A nanobody against a PNT domain-containing protein from Panagrolaimus

The site on this target posed a problem of mixed chemistry: its largely helical surface set leucine, valine and methionine among acidic and basic side chains. A binder had to cover the greasy parts without stranding a charge away from water. All structures and outcomes here reflect what a computer model predicted for the interface, and none came from an experiment.

Target sequence: MNSTQLKPIPNNEKVDLARFRVKEPQEWVMDDVLAWMLDVARRNQVPVENINMHKFATCNGPRLLLMNEQAFLERDPVYGTMLFTEFRKLVGGE

Starting nanobody sequence: EVQLVESGGGVVQPGGSLRLSCVASRIDIANLFMAWYRQTPGNQRDWLATIYTPSIRAYADSVKGRFTVSRDNAKNTVYLQMNSLRPEDTALYYCRDFNNDYWGQGTLVTVSS

Numbering runs sequentially along each chain, without an antibody scheme. Each candidate made changes to the binder's parent sequence, the best design up to that point, and was compared with it.

The first candidate combined Y52K and Y59N in the CDR2 loop. Y52 had rested against target L38 and M53, while Y59 had grazed target E13. Predicted binding was severely impaired. The model could not place the binder reliably, and both changes were dropped. Lysine's charge may have suited those greasy neighbours poorly, though Y59N could also have contributed.

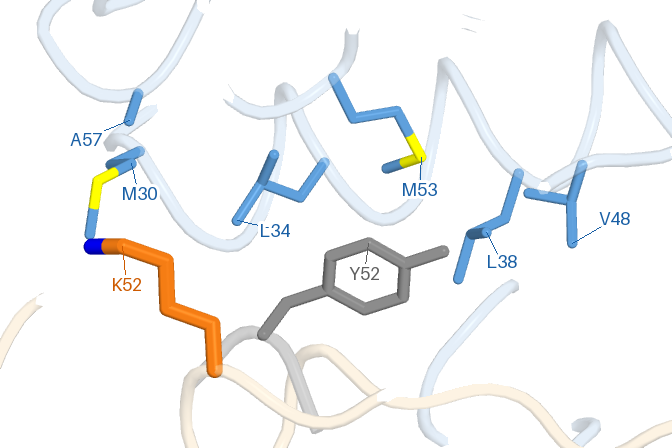
Y52K overlaid on the earlier pose near target L34, L38 and M53, with the old side chain gray, the new one orange and target residues blue. Here and below, any dashes link polar atoms that lie close in one sampled model; the text follows the consensus of the predictions, so the two can differ.

F98M changed a CDR3 phenylalanine that had leaned on target H54. The predicted effect was much stronger binding, and this became the parent sequence. M98 only brushed target E49 and H54, so the contacts did not explain the gain. A flexible side chain may simply have fitted more easily than a rigid ring.

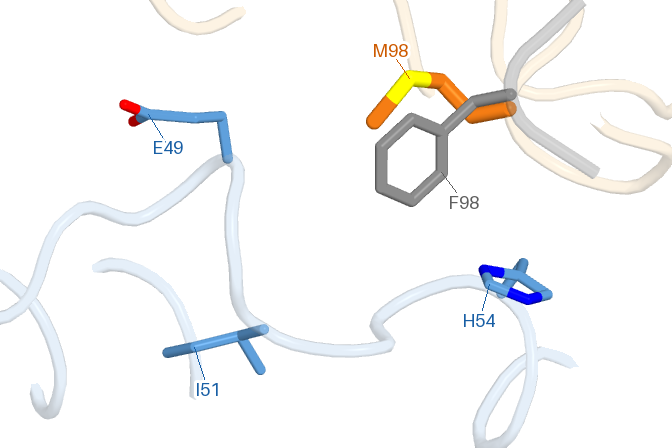
F98M beside target E49, I51 and H54.

Next came F33T with Y52T. In CDR1, F33 had lain against target L34, M53 and H54, sharing M53 with Y52. The prediction put binding far down, and the parent stayed. No dependable arrangement emerged, perhaps because two short threonines could not cover the surface that two rings had.

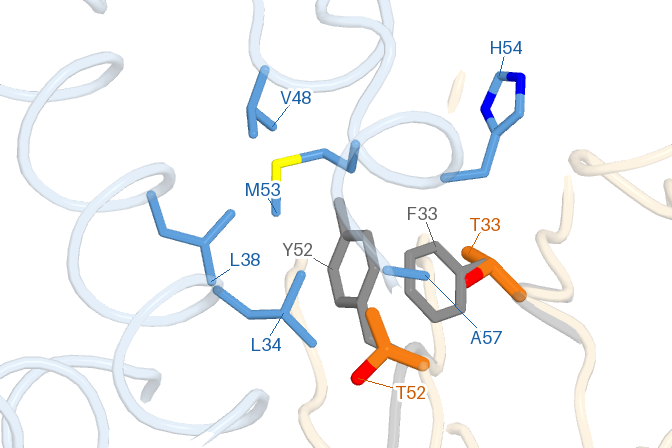
F33T and Y52T overlaid on the earlier pose near target L34, L38, M53 and H54.

D28T and L32H altered two CDR1 residues without lasting target contacts. The pair was expected to bind better than the parent sequence and was carried forward. Neither new residue held a contact either, and binder N99 lost its hold on target H54. The contacts left the improvement unexplained, although an effect on loop shape was possible.

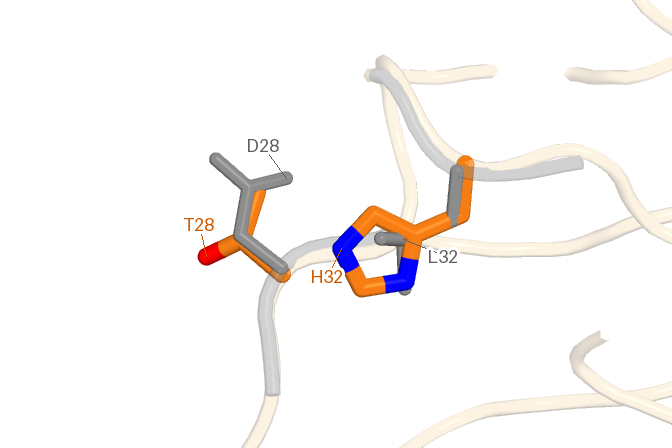
D28T and L32H, with no target residue close enough to draw.

Y52L with T53D replaced the tyrosine on target L38 and M53 and a threonine hydrogen-bonded to target D31. Adding these changes was predicted to make binding much weaker, so they were discarded. The binder's placement became uncertain. Aspartate plausibly put a negative charge against target D31, while leucine offered less surface than tyrosine.

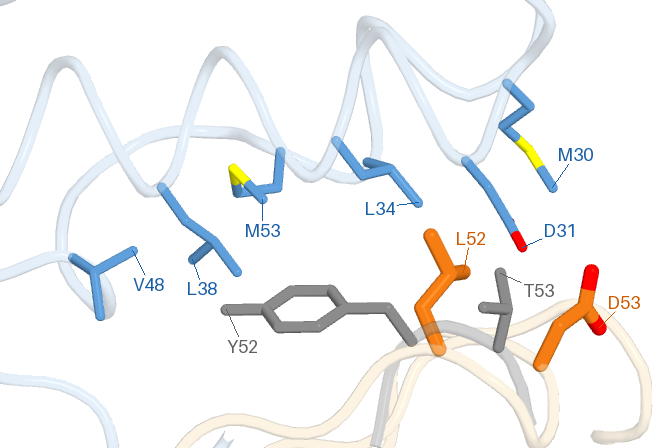
Y52L and T53D overlaid on the earlier pose near target D31, L38 and M53.

Another candidate paired Y52E with Y59R. Y52 still met target L38 and M53, and Y59 now skimmed target N12. These changes were predicted to impair binding greatly and were not kept. The model settled on no trustworthy complex. Burying glutamate against nonpolar side chains would be costly, but its effect could not be separated from the arginine's.

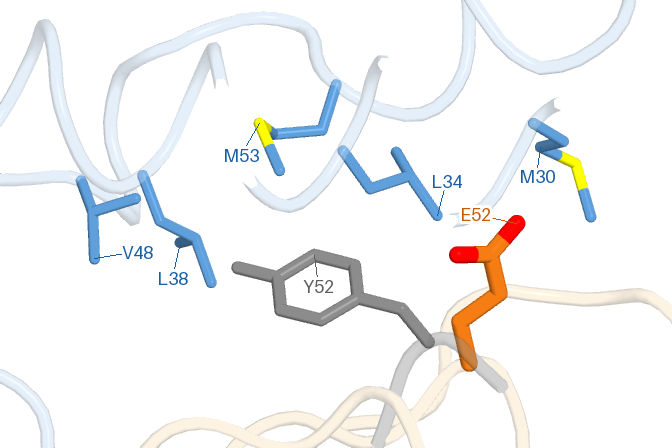
Y52E overlaid on the earlier pose near target L34, L38 and M53.

S55R came with M98F, which restored the original phenylalanine. S55 had lightly touched target R19 and D31, and M98 had done the same with target E49 and H54. Modelled binding was badly impaired, and the parent stood. The binder shifted, with F98 against target E49 and R55 close to target R19. Repulsion between the arginines likely added to the cost of undoing F98M.

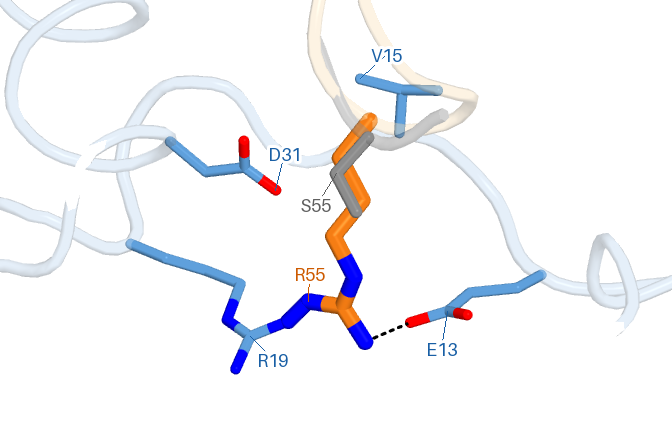
S55R near target E13, R19 and D31, with the old binder overlaid on the new pose.

Y52W and S55Q enlarged both the ring on target L38 and M53 and the serine near target R19 and D31. The computed effect was far weaker binding, and neither was retained. With no reliable placement to inspect, one could only suspect that tryptophan was too bulky or that glutamine fitted poorly.

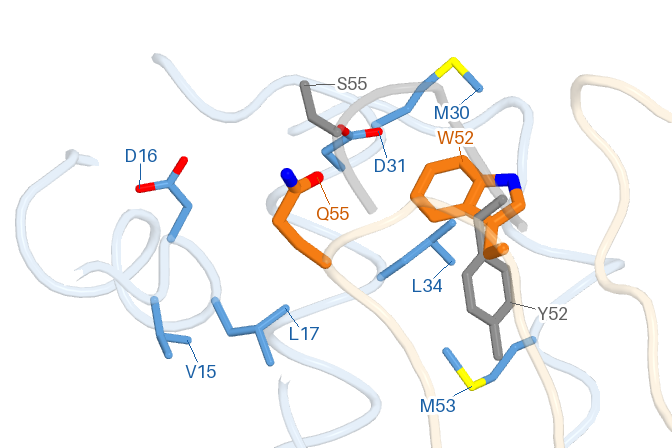
Y52W and S55Q near target D16, D31, L34 and M53.

F33L and Y59L put leucine in place of the ring on target L34, M53 and H54 and the tyrosine bordering target N12. The computed call was that binding fell sharply, leaving the parent in place. The binding geometry was unresolved. Leucine kept the greasy character at position 33 but may have lacked the necessary broad, flat face.

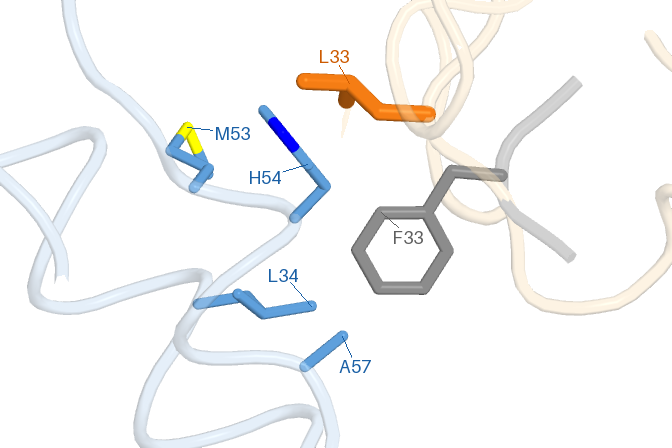
F33L beside target L34, M53, H54 and A57.

I56L accompanied Y59T. I56 had sat against target D31 and L34, with Y59 again just reaching target N12. This candidate was expected to bind far worse than the parent sequence and was set aside. It had no convincing docked position. Moving the side chain's branch point might have spoiled a close fit, or Y59 might have mattered more than its faint contact suggested.

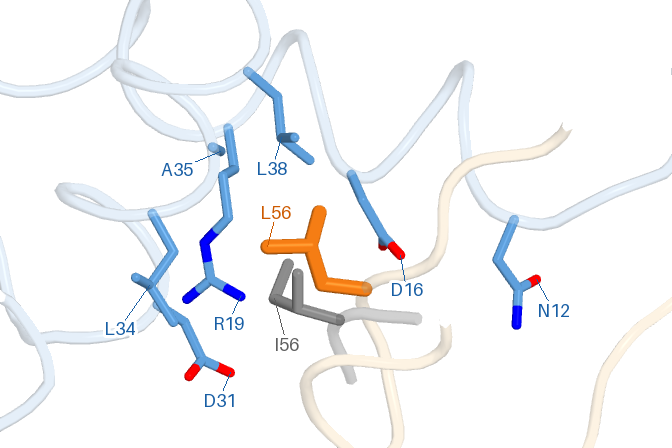
I56L near target D31, L34, A35 and L38.

S55L and R57I introduced two hydrophobic residues into CDR2. S55 had grazed target R19 and D31, and R57 had grazed target N12 and L38. Adding them was predicted to make binding tighter, and they entered the parent sequence. L55 settled against target D31, while I57 made no persistent contact. Leucine may have added useful contact without a charge, although losing the arginine could also have helped.

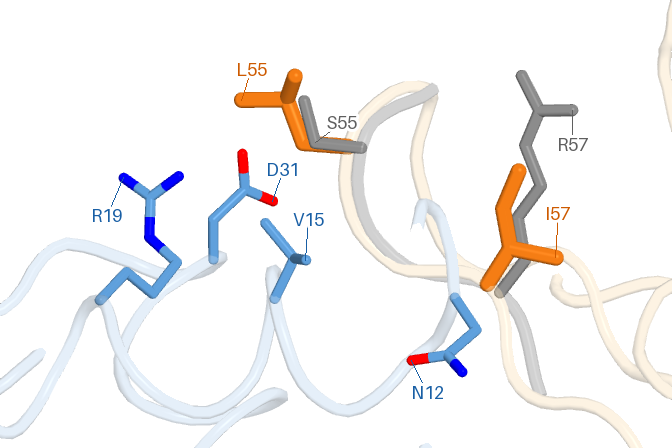
S55L and R57I near target N12, V15, R19 and D31.

F33A and N99S shortened the ring on target L34, M53 and H54 and an asparagine that was once more against target H54. They were expected to weaken binding a great deal and were rejected. A33 only just reached target H54, S99 held no contact, and binder Y52 and A58 both came away from target L38. This suggested that the original, longer side chains had helped seat CDR2 as well.

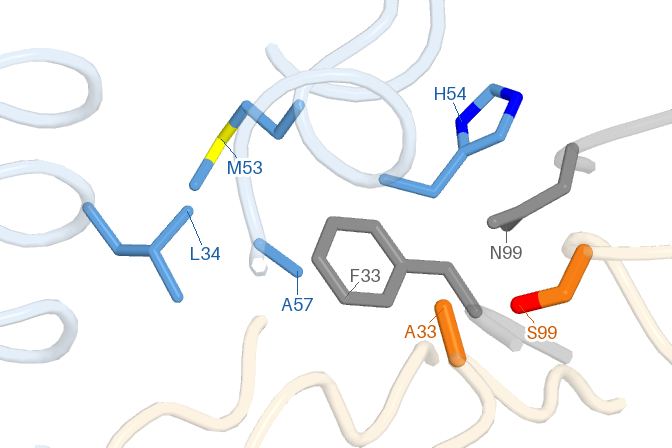
F33A and N99S near target L34, M53, H54 and A57.

F33L then returned alongside L55H, changing the contacts with target L34, M53 and H54 and with target D31, respectively. Predicted binding was heavily impaired, so the parent was kept. The model was unsure where the binder belonged. Losing the F33 ring was again a plausible cause, which left histidine's own effect unknown.

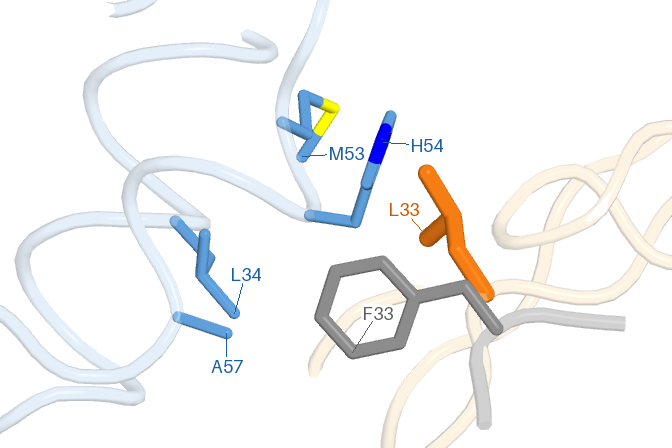
F33L among target L34, M53, H54 and A57.

F33Q was paired with I57P. F33 had covered target L34, M53 and H54, whereas I57 had no regular partner. The predicted result was much weaker binding, and both were abandoned. No credible complex emerged. Glutamine would bring a polar amide to a largely greasy patch, and proline could have distorted CDR2.

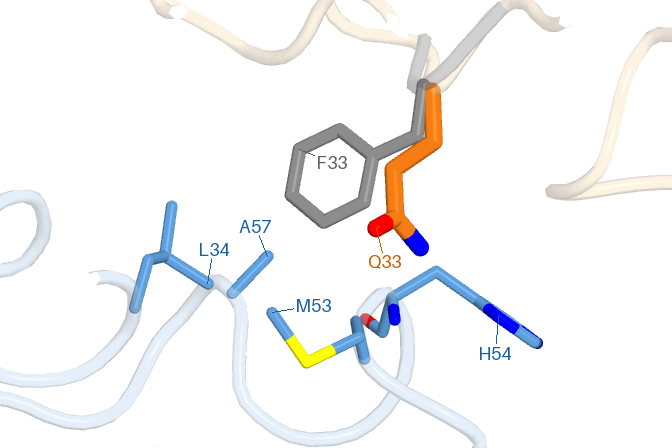
F33Q overlaid on the earlier pose near target L34, M53 and H54.

Y52V, made alone, replaced the tyrosine against target L38 and M53. The prediction had binding far down, and the parent remained. The binder could no longer be placed with confidence, and this time the loss traced to one position. Valine was presumably too short to span both target residues, so hydrophobicity alone seemed insufficient.

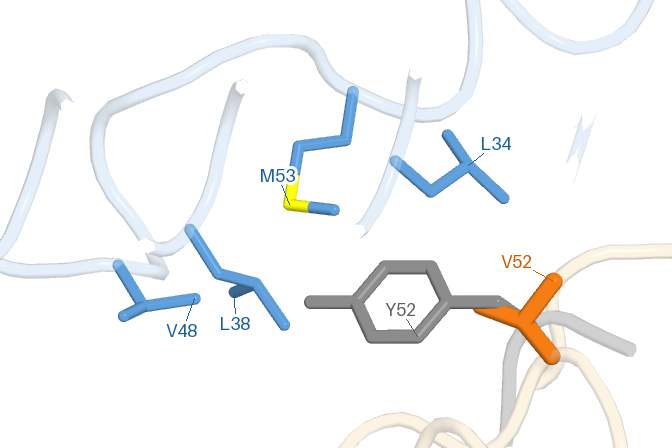
Y52V near target L34, L38, V48 and M53.

I57D and A58R put charges where I57 had lacked a steady contact and A58 had nestled against target L38. The pair was expected to bind far worse than the parent sequence and was not adopted. Its position on the target was indeterminate. Arginine may have been too large and polar for alanine's space, though the aspartate could have shared responsibility.

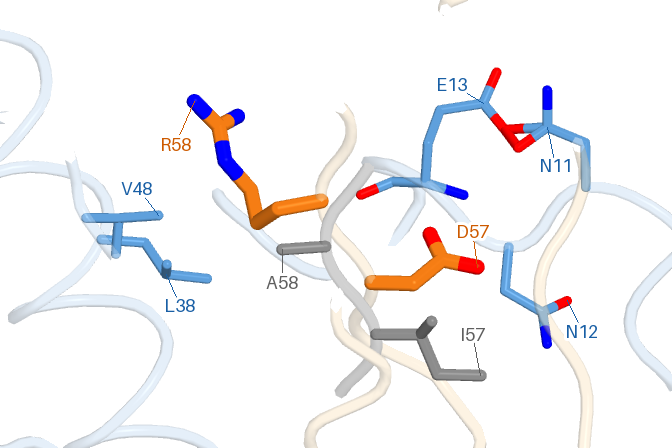
A58R and I57D near target N12, E13, L38 and V48.

The best design overall carried D28T, L32H, S55L, R57I and F98M. It was predicted to bind far better than the starting nanobody, with moderate confidence in the modelled interface.

Final sequence: EVQLVESGGGVVQPGGSLRLSCVASRITIANHFMAWYRQTPGNQRDWLATIYTPLIIAYADSVKGRFTVSRDNAKNTVYLQMNSLRPEDTALYYCRDMNNDYWGQGTLVTVSS

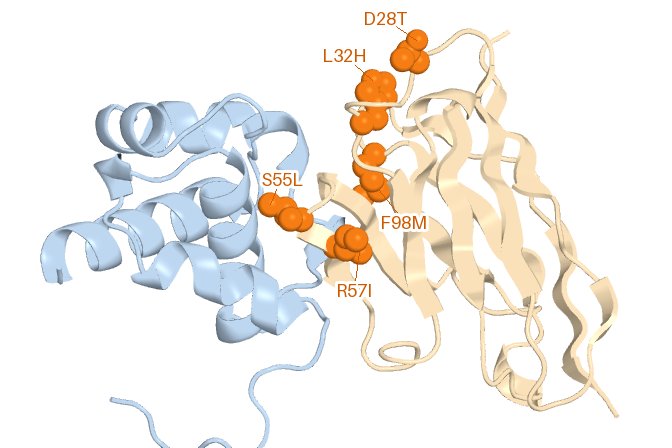
The whole final complex, with the target pale blue, the binder pale orange and side chains differing from the start shown as orange spheres.

For this target, the predictions favored an aromatic core: binder F33 on target L34, M53 and H54, and binder Y52 on target L38 and M53. Every candidate replacing either fared far worse, though only Y52 was changed alone. Around that core, they favored uncharged CDR2 residues: T53 hydrogen-bonded to target D31, L55 against the same aspartate, I56 against target D31, L34 and A35, and a small A58 against target L38.

In CDR3, flexible M98, which ended up against target E49, was preferred to phenylalanine, and N99 met target H54. Two framework residues contributed without being tested: W47 lay on target V48 and E49, and K64 formed a salt bridge with target E13.

The predictions argued against shrinking or swapping the core rings, placing like charges beside target R19 or D31, and crowding target L38 with a bulky charged residue. They also urged caution with binder Y59, whose replacements all fared poorly, though always alongside another change. Most of these warnings rested on paired changes and remained inferences.